Scientist: The target is large ribosomal subunit protein uL22c from Chlorokybus atmophyticus.

Its sequence is MTQTGKSNIEAKAFARYITMSPYKVRRIVDQIRGRSYEEALMILQFMPYRACNPVLKVLYSAAANAKHNLGLNKSELSISEVKVDQGPVMKRFQPRAQGRGYPIRKPTCHISLTVKGLK

The starting minibinder is QEEEEEEEELEELYYFFKKFNSEELFQEFQIIYQFYRKVIEEAEEEEDEELAFLIWEEFVEIITLLYRLLREAREEEEEEEEEEQQ

Modelled complex:
Amino acid sequence: MTQTGKSNIEAKAFARYITMSPYKVRRIVDQIRGRSYEEALMILQFMPYRACNPVLKVLYSAAANAKHNLGLNKSELSISEVKVDQGPVMKRFQPRAQGRGYPIRKPTCHISLTVKGLK
Amino acid sequence: QEEEEEEEELEELYYFFKKFNSEELFQEFQIIYQFYRKVIEEAEEEEDEELAFLIWEEFVEIITLLYRLLREAREEEEEEEEEEQQ
């Protein structure tokens, strides 16, 4: 999560250019923030809710990084931080004369997910 | 590919339930899963994203309660293993 030294067993993963509303993705990640990896996996996997797919992939990647780099098993992980940033806005402005740069509704976002090894 | 992802999800969940001798609970849970899956898919087809999310939120509460119960049983097993190591 942080570089403050509070927990030094962390692994991160990122997903970029997710073509979903950051608002929708944030609501999903709010449900998993702070939970154990197993619980988060159950929350994300059980539903064919399409917005969960990018979050699920990032979670898998973070867990794989934790196992590969830190030797931690899935059962030892918890989700310490999840951030959903507005990515480079694909400035597909509606071709309307007046507004100039009227946004078209194709936002992108980035998900940053950090797991830590303490239960 | 969707079929492969679903099979992986079900396999991991089945493994958890089987690990705690809860195969009957897994079968009951599958019924709930199929129901919520159908309702969420219908909401998504109608592009009712708020409804889809609310349905998903309700399901999350069910799964987190279930997970807590299963985890408590597993922690009891882990405590027994730790005593054996000492």

Colleague: Every structure and every shift in binding we discuss is computed, not measured.

Scientist: How does the binder fare with Y36M, F53Y and Y67R?

Colleague: It comes out behind in the prediction. Originally, binder Y36 rests on target M47, F53 on target R27, I28 and Y49, and Y67 hydrogen-bonds to target S36 and E38. The mutant cannot be placed reliably, so its contacts are unknown. The start remains the working design.

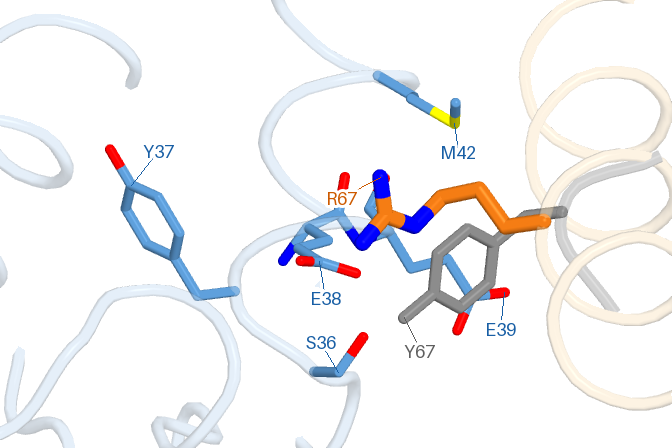
Y67R overlaid on the earlier pose near target S36, E38, E39 and M42, with the old side chain gray, the new orange and target residues blue. Each close-up shows one of several predicted models, with close polar atoms joined by dashes; the text counts only contacts that most of the models share.

Scientist: What about E12Y, Y33F and F59Y?

Colleague: Predicted affinity falls. Binder E12 and Y33 only graze the target, while F59 lies against target M47. Adding a hydroxyl to that nonpolar contact could be costly, but the mutant's placement is uncertain and any of the three might be responsible.

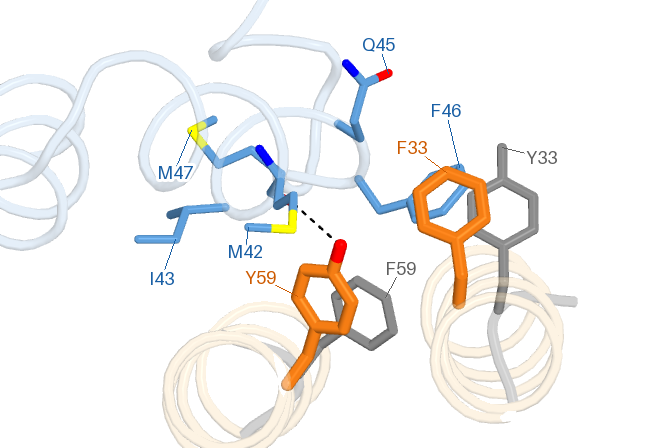
F59Y and Y33F with target M42, I43, Q45, F46 and M47.

Scientist: And E41D alone?

Colleague: It is predicted to be deleterious. Aspartate keeps the charge but is one carbon shorter. Binder E41 merely brushes target P48, and the mutant has no dependable pose, so the contacts don't explain this loss.

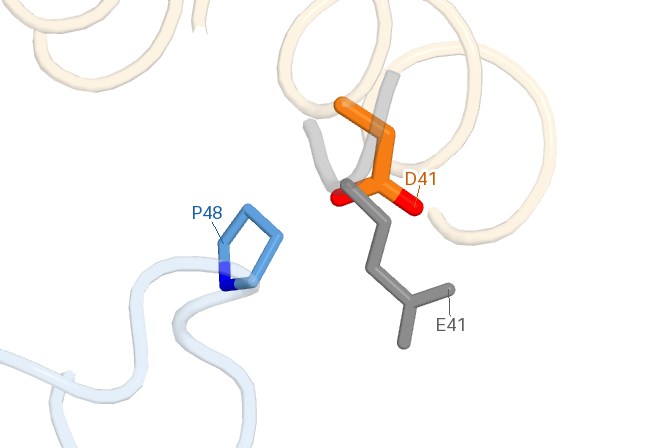
E41D beside target P48.

Scientist: Suppose we combine F29H, E44R, A52R and R71Q.

Colleague: That is computed to be unfavorable. Binder E44 hydrogen-bonds to the backbone of target R50, while the other three make little or no steady contact. Arginine might disrupt that bond or, replacing the small A52, crowd target Y49, but the new arrangement is unresolved.

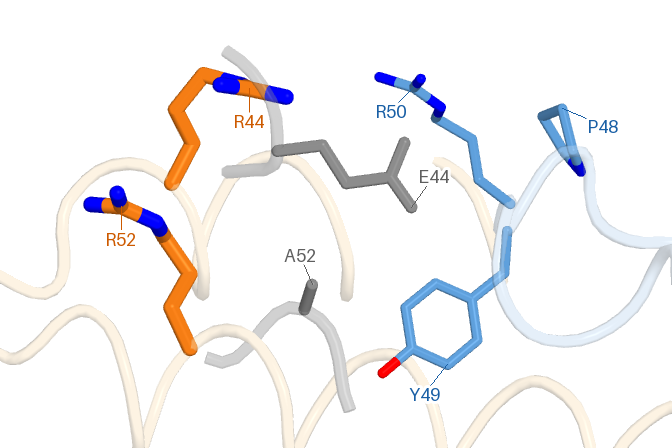
E44R and A52R overlaid on the earlier pose near target P48, Y49 and R50.

Scientist: What do E12Y, E44Y, I63F and Y67H do?

Colleague: Predicted affinity rises, and this becomes the working design. Binder Y44 trades the backbone bond for packing against target M47, P48 and Y49, a largely nonpolar loop suited to a ring. Binder F63 sits on target M42, H67 hydrogen-bonds to target E39, and Y12 skims target E38. The binder also shifts, bringing its Y36, R37 and I40 onto target F46 as L13 leaves it. Better coverage of that region may explain the gain, though no change is isolated.

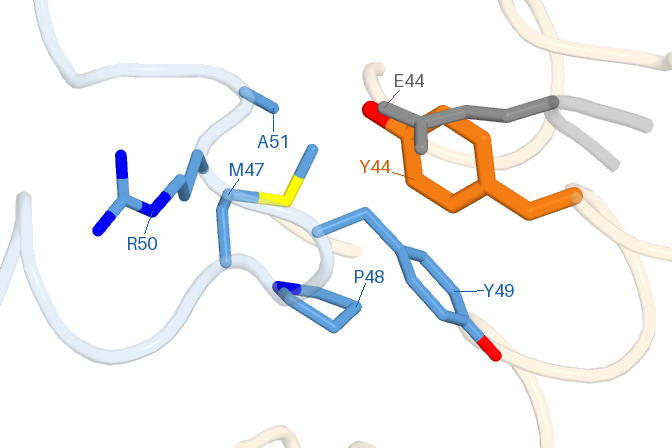
E44Y with target M47, P48, Y49 and R50.

Scientist: From there, how do K19R, I40L, E57S and H67F compare?

Colleague: They come out behind in the prediction. Binder R19 gains a salt bridge to target E38, but S57 loses one to target R27, and F67 cannot hydrogen-bond to target E39. Binder I40 touches target F46, M47 and P48, whereas leucine keeps only F46. The losses seem to outweigh the new bridge.

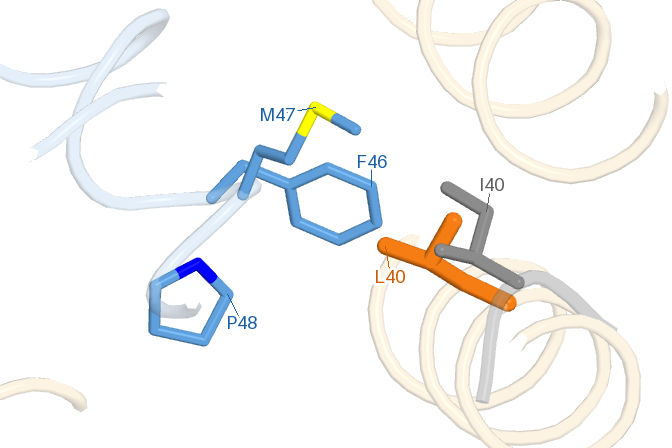
I40L with target F46, M47 and P48.

Scientist: How about Y33F, R37M, F53M and H67F?

Colleague: The set is predicted to be deleterious. It removes the groups through which binder R37 hydrogen-bonds to the target F46 backbone and H67 to target E39. It also takes away the F53 ring, which covers target K24, R27, I28 and M47. No trustworthy pose shows what replaces those contacts.

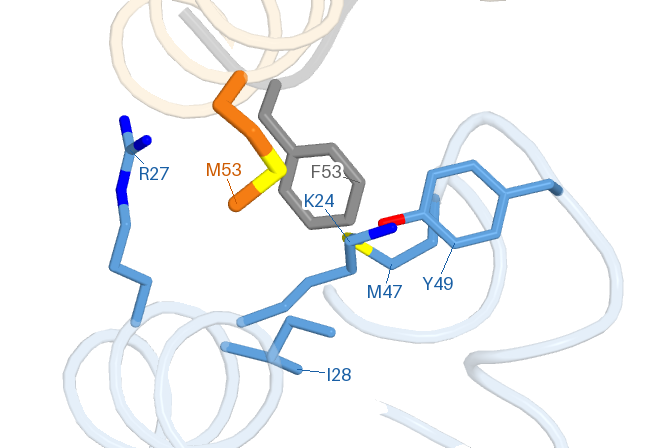
F53M with target K24, R27, I28, M47 and Y49.

Scientist: And E45K, F53Q and E57L?

Colleague: Predicted affinity falls sharply. Binder E45 has no steady partner, but F53Q puts a polar amide where a ring packs, and E57L removes the salt bridge to target R27. Both could weaken the hold on the same target helix, although the mutant's position is uncertain.

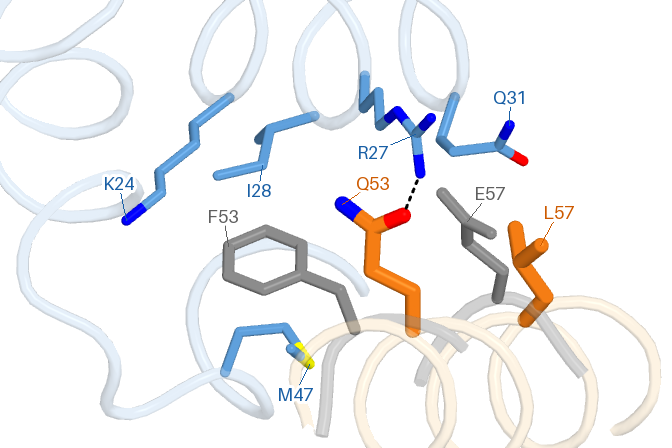
F53Q and E57L with target K24, R27, I28 and Q31.

Scientist: What happens with E5M, F16Y, R37L and F63Y?

Colleague: That mutant is computed to be strongly unfavorable. Binder F16 and F63 both press on target M42, where added hydroxyls might be buried without partners. Leucine also lacks the side-chain donor that binder R37 offers the target F46 backbone. With no reliable pose, these remain possibilities.

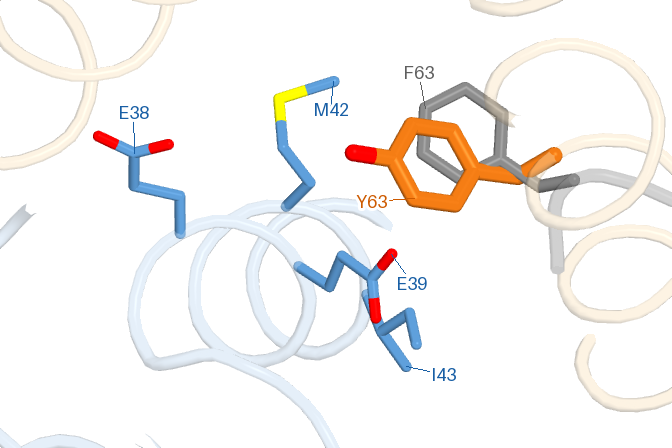
F63Y with target E38, E39, M42 and I43.

Scientist: What does F59V do by itself?

Colleague: It comes out far behind in the prediction. In the working design, binder F59 lies against target F46. The mutant cannot be positioned with confidence, but short, branched valine probably fails to fill the ring's space. As a lone change, it points directly to the value of F59.

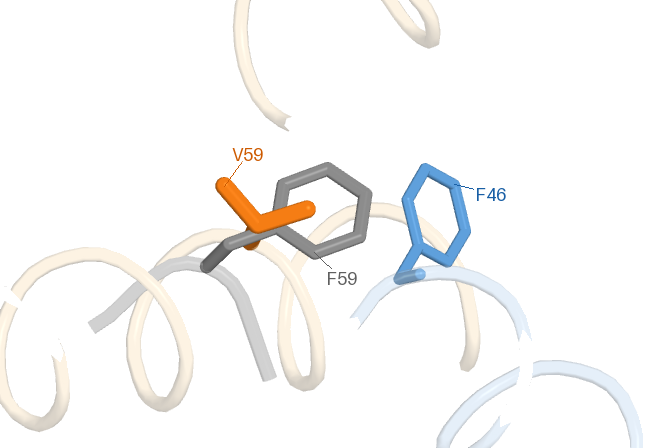
F59V beside target F46.

Scientist: Consider F53M, T64V, H67Y and R71K.

Colleague: Together they lower predicted affinity. Besides losing the F53 ring, the binder gives up the T64 hydroxyl that bonds to target R35 and the histidine that bonds to target E39. Binder R71 has no steady contact here. The new geometry is unclear, and the blame can't be divided.

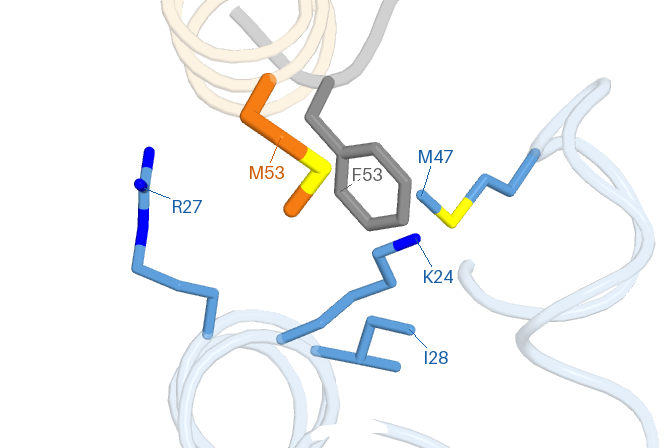
F53M with target K24, R27, I28 and M47.

Scientist: What about E5M, E41R and W56L?

Colleague: They are predicted to be highly deleterious. Binder W56 nestles among target I28, Q31, I43, F46, M47 and C52, hydrogen-bonding to the I43 backbone. Leucine has neither that breadth nor the ring NH, making it a likely culprit. However, binder E41 also contacts target P48 and Y49, and the mutant's pose is unsettled.

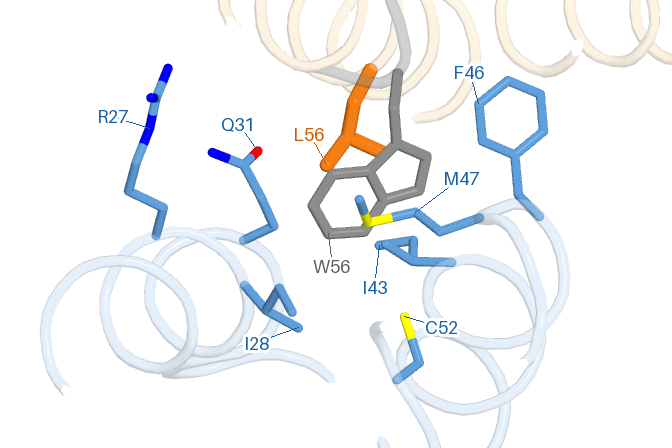
W56L with target I28, Q31, I43, F46, M47 and C52.

Scientist: How do Y12F, F59Y and E83H fare?

Colleague: Predicted affinity drops. Binder F12 gains packing against target L41, M42 and Q45, Y59 stays on target F46, and H83 finds no lasting partner. Elsewhere, binder E9, R37 and I40 lose contact with target Q45, P48 and F46, respectively. The local gain may come at the expense of the wider fit.

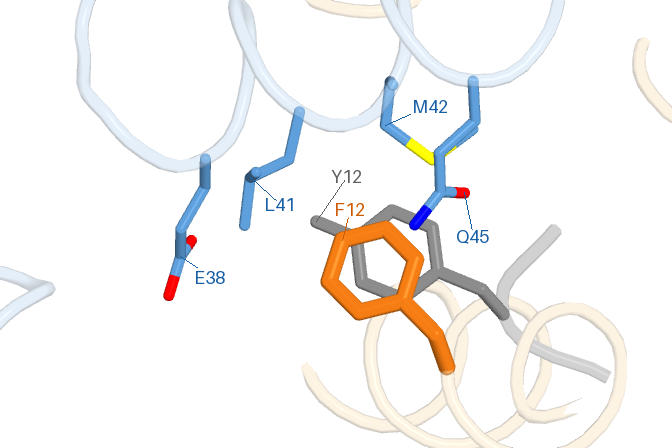
Y12F with target E38, L41, M42 and Q45.

Scientist: And R37Y, E49L and F53W?

Colleague: The mutant comes out well behind in the prediction. Binder E49's salt bridge to target K24 goes, as does the arginine bonded to the target F46 backbone. Tryptophan may also be too bulky for the F53 site, though there is no credible pose to check.

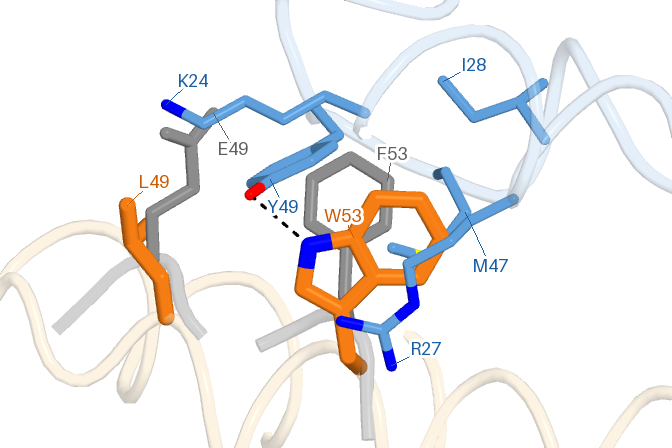
F53W and E49L with target K24, R27, I28, M47 and Y49.

Scientist: What comes of E9Q, I40L and L65K?

Colleague: Predicted affinity rises greatly, and all three enter the working design. Where binder E9 simply leans on target Q45, Q9 hydrogen-bonds to its backbone and lies against target F46. An amide can donate a hydrogen bond and is easier to bury than a charge, which may help. Binder L40 only grazes target P48, and K65 has no steady contact. The pose also shifts, pairing binder E8 with target R50 and setting Y12 on target Q45 and F46, so the credit belongs to the set.

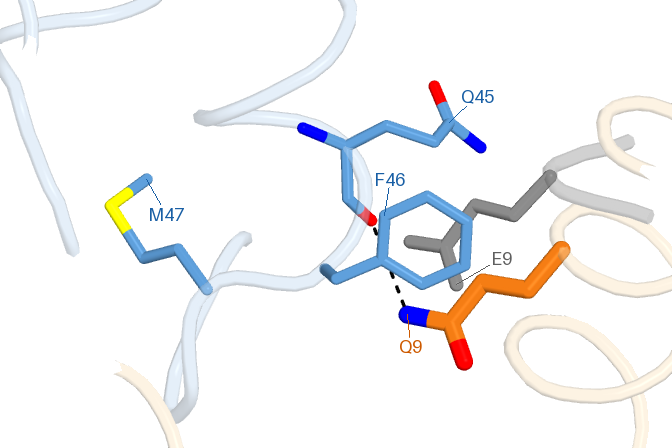
E9Q with target Q45, F46 and M47.

Scientist: On that background, what does F53M do alone?

Colleague: It is computed to be very unfavorable. Binder F53 spans target R27, I28, P48 and Y49, while methionine retains only R27. The binder moves, separating its E8 from target R50 and its Q9 from target F46. I infer that the broad, rigid ring steadies the whole pose.

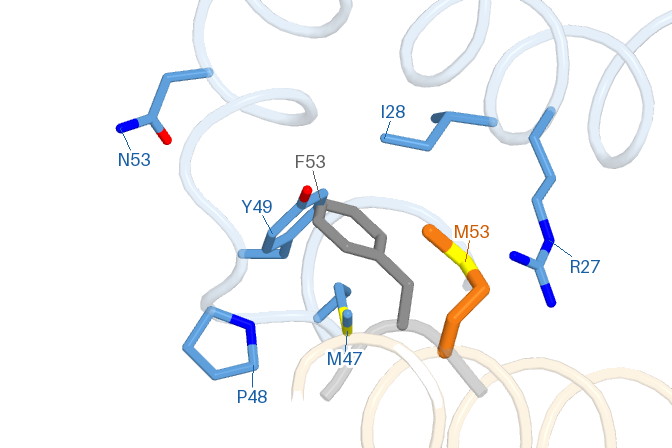
F53M with target R27, I28, P48 and Y49.

Scientist: How about Q9N, Y33Q, W56Y and F63Y?

Colleague: Predicted affinity falls steeply. All four original binder residues touch target F46, and Q9 and W56 also hydrogen-bond to the target backbone. Shortening the amide and altering three rings probably spoils that enclosure, but the mutant's contacts can't be established.

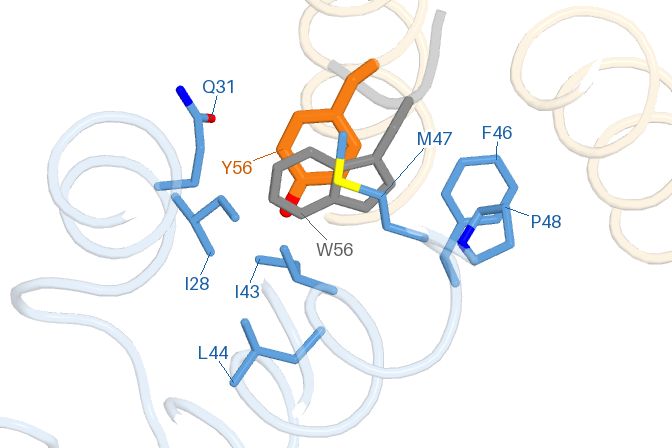
W56Y with target I28, Q31, I43, F46, M47 and P48.

Scientist: What about Y44Q, L51K, F53M and L54E?

Colleague: They are predicted to be deleterious. Binder Q44 bonds to the backbone at target P48 and R50 instead of Y49, while K51 and E54 hardly engage. Binder M53 keeps target R27, I28 and Y49, swapping P48 for K24, which may be why the loss is milder than with F53M alone. The bridge from binder E8 to target R50 again disappears.

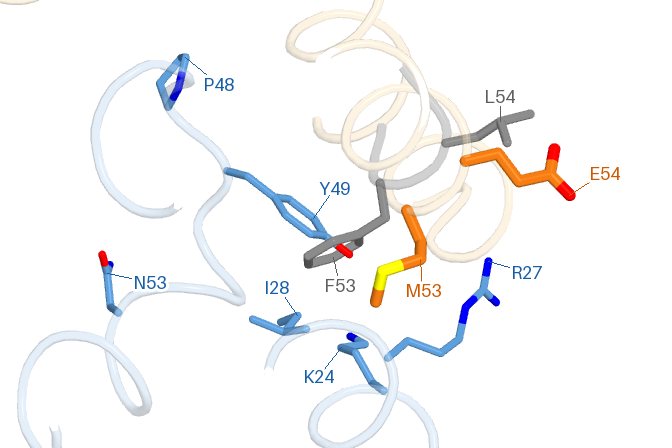
F53M and L54E with target K24, R27, I28, P48 and Y49.

Scientist: And T64V on its own?

Colleague: It comes out ahead in the prediction and is kept. By now binder T64 lies against target M42 and I43, without its earlier hydrogen bond. Valine replaces the hydroxyl with a methyl and meets target E39 and I43, plausibly a better match for the nonpolar I43. The pose adjusts: binder Q9 switches its backbone bond to target F46, Y12 bonds to target Q45, and E8 loses target R50, so that bridge appears dispensable.

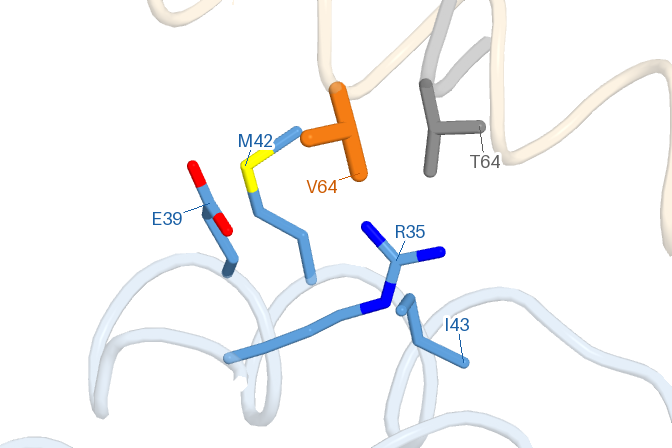
T64V with target R35, E39, M42 and I43.

Scientist: Which design is best overall?

Colleague: The one carrying E9Q, E12Y, I40L, E44Y, I63F, T64V, L65K and Y67H. It comes out far ahead of the start in the prediction, with a confidently modelled interface.

Its sequence is QEEEEEEEQLEYLYYFFKKFNSEELFQEFQIIYQFYRKVLEEAYEEEDEELAFLIWEEFVEIFVKLHRLLREAREEEEEEEEEEQQ

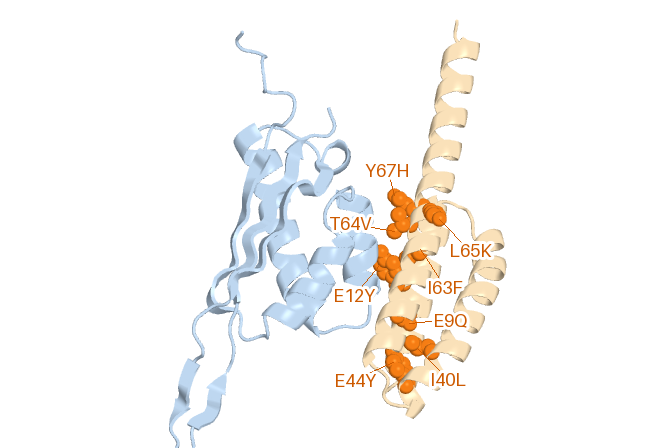
The whole final complex, target pale blue and binder pale orange, with side chains that differ from the start as orange spheres.

Scientist: So what does this target want from a binder?

Colleague: The predictions favor an aromatic, nonpolar center over target M42, I43, F46 and M47. Target F46 is the hub, surrounded by binder Q9, Y12, L13, Y33, W56, F59, V60 and F63. Binder F16 helps cover target M42, while F53 reaches from target R27 to Y49. Single changes give the clearest support, favoring phenylalanine at binder positions 53 and 59 and valine at 64. The case for tryptophan at 56 and glutamine at 9 rests on contacts and combined changes.

Around that center, the predictions favor complementary polar groups. Binder E50 and E61 pair with target R27 and R35, and binder R68 and R71 with target E39 and E38. Binder Q9, Y12, E57 and H67 add hydrogen bonds.

They disfavor replacing the central rings with smaller side chains, or shortening binder E41. Every mutant adding a hydroxyl to binder F53, F59 or F63 also falls behind, though always alongside other changes. Such grouped losses need caution: I40L and T64V each appear in a losing mutant, yet both belong to the design the predictions favor most.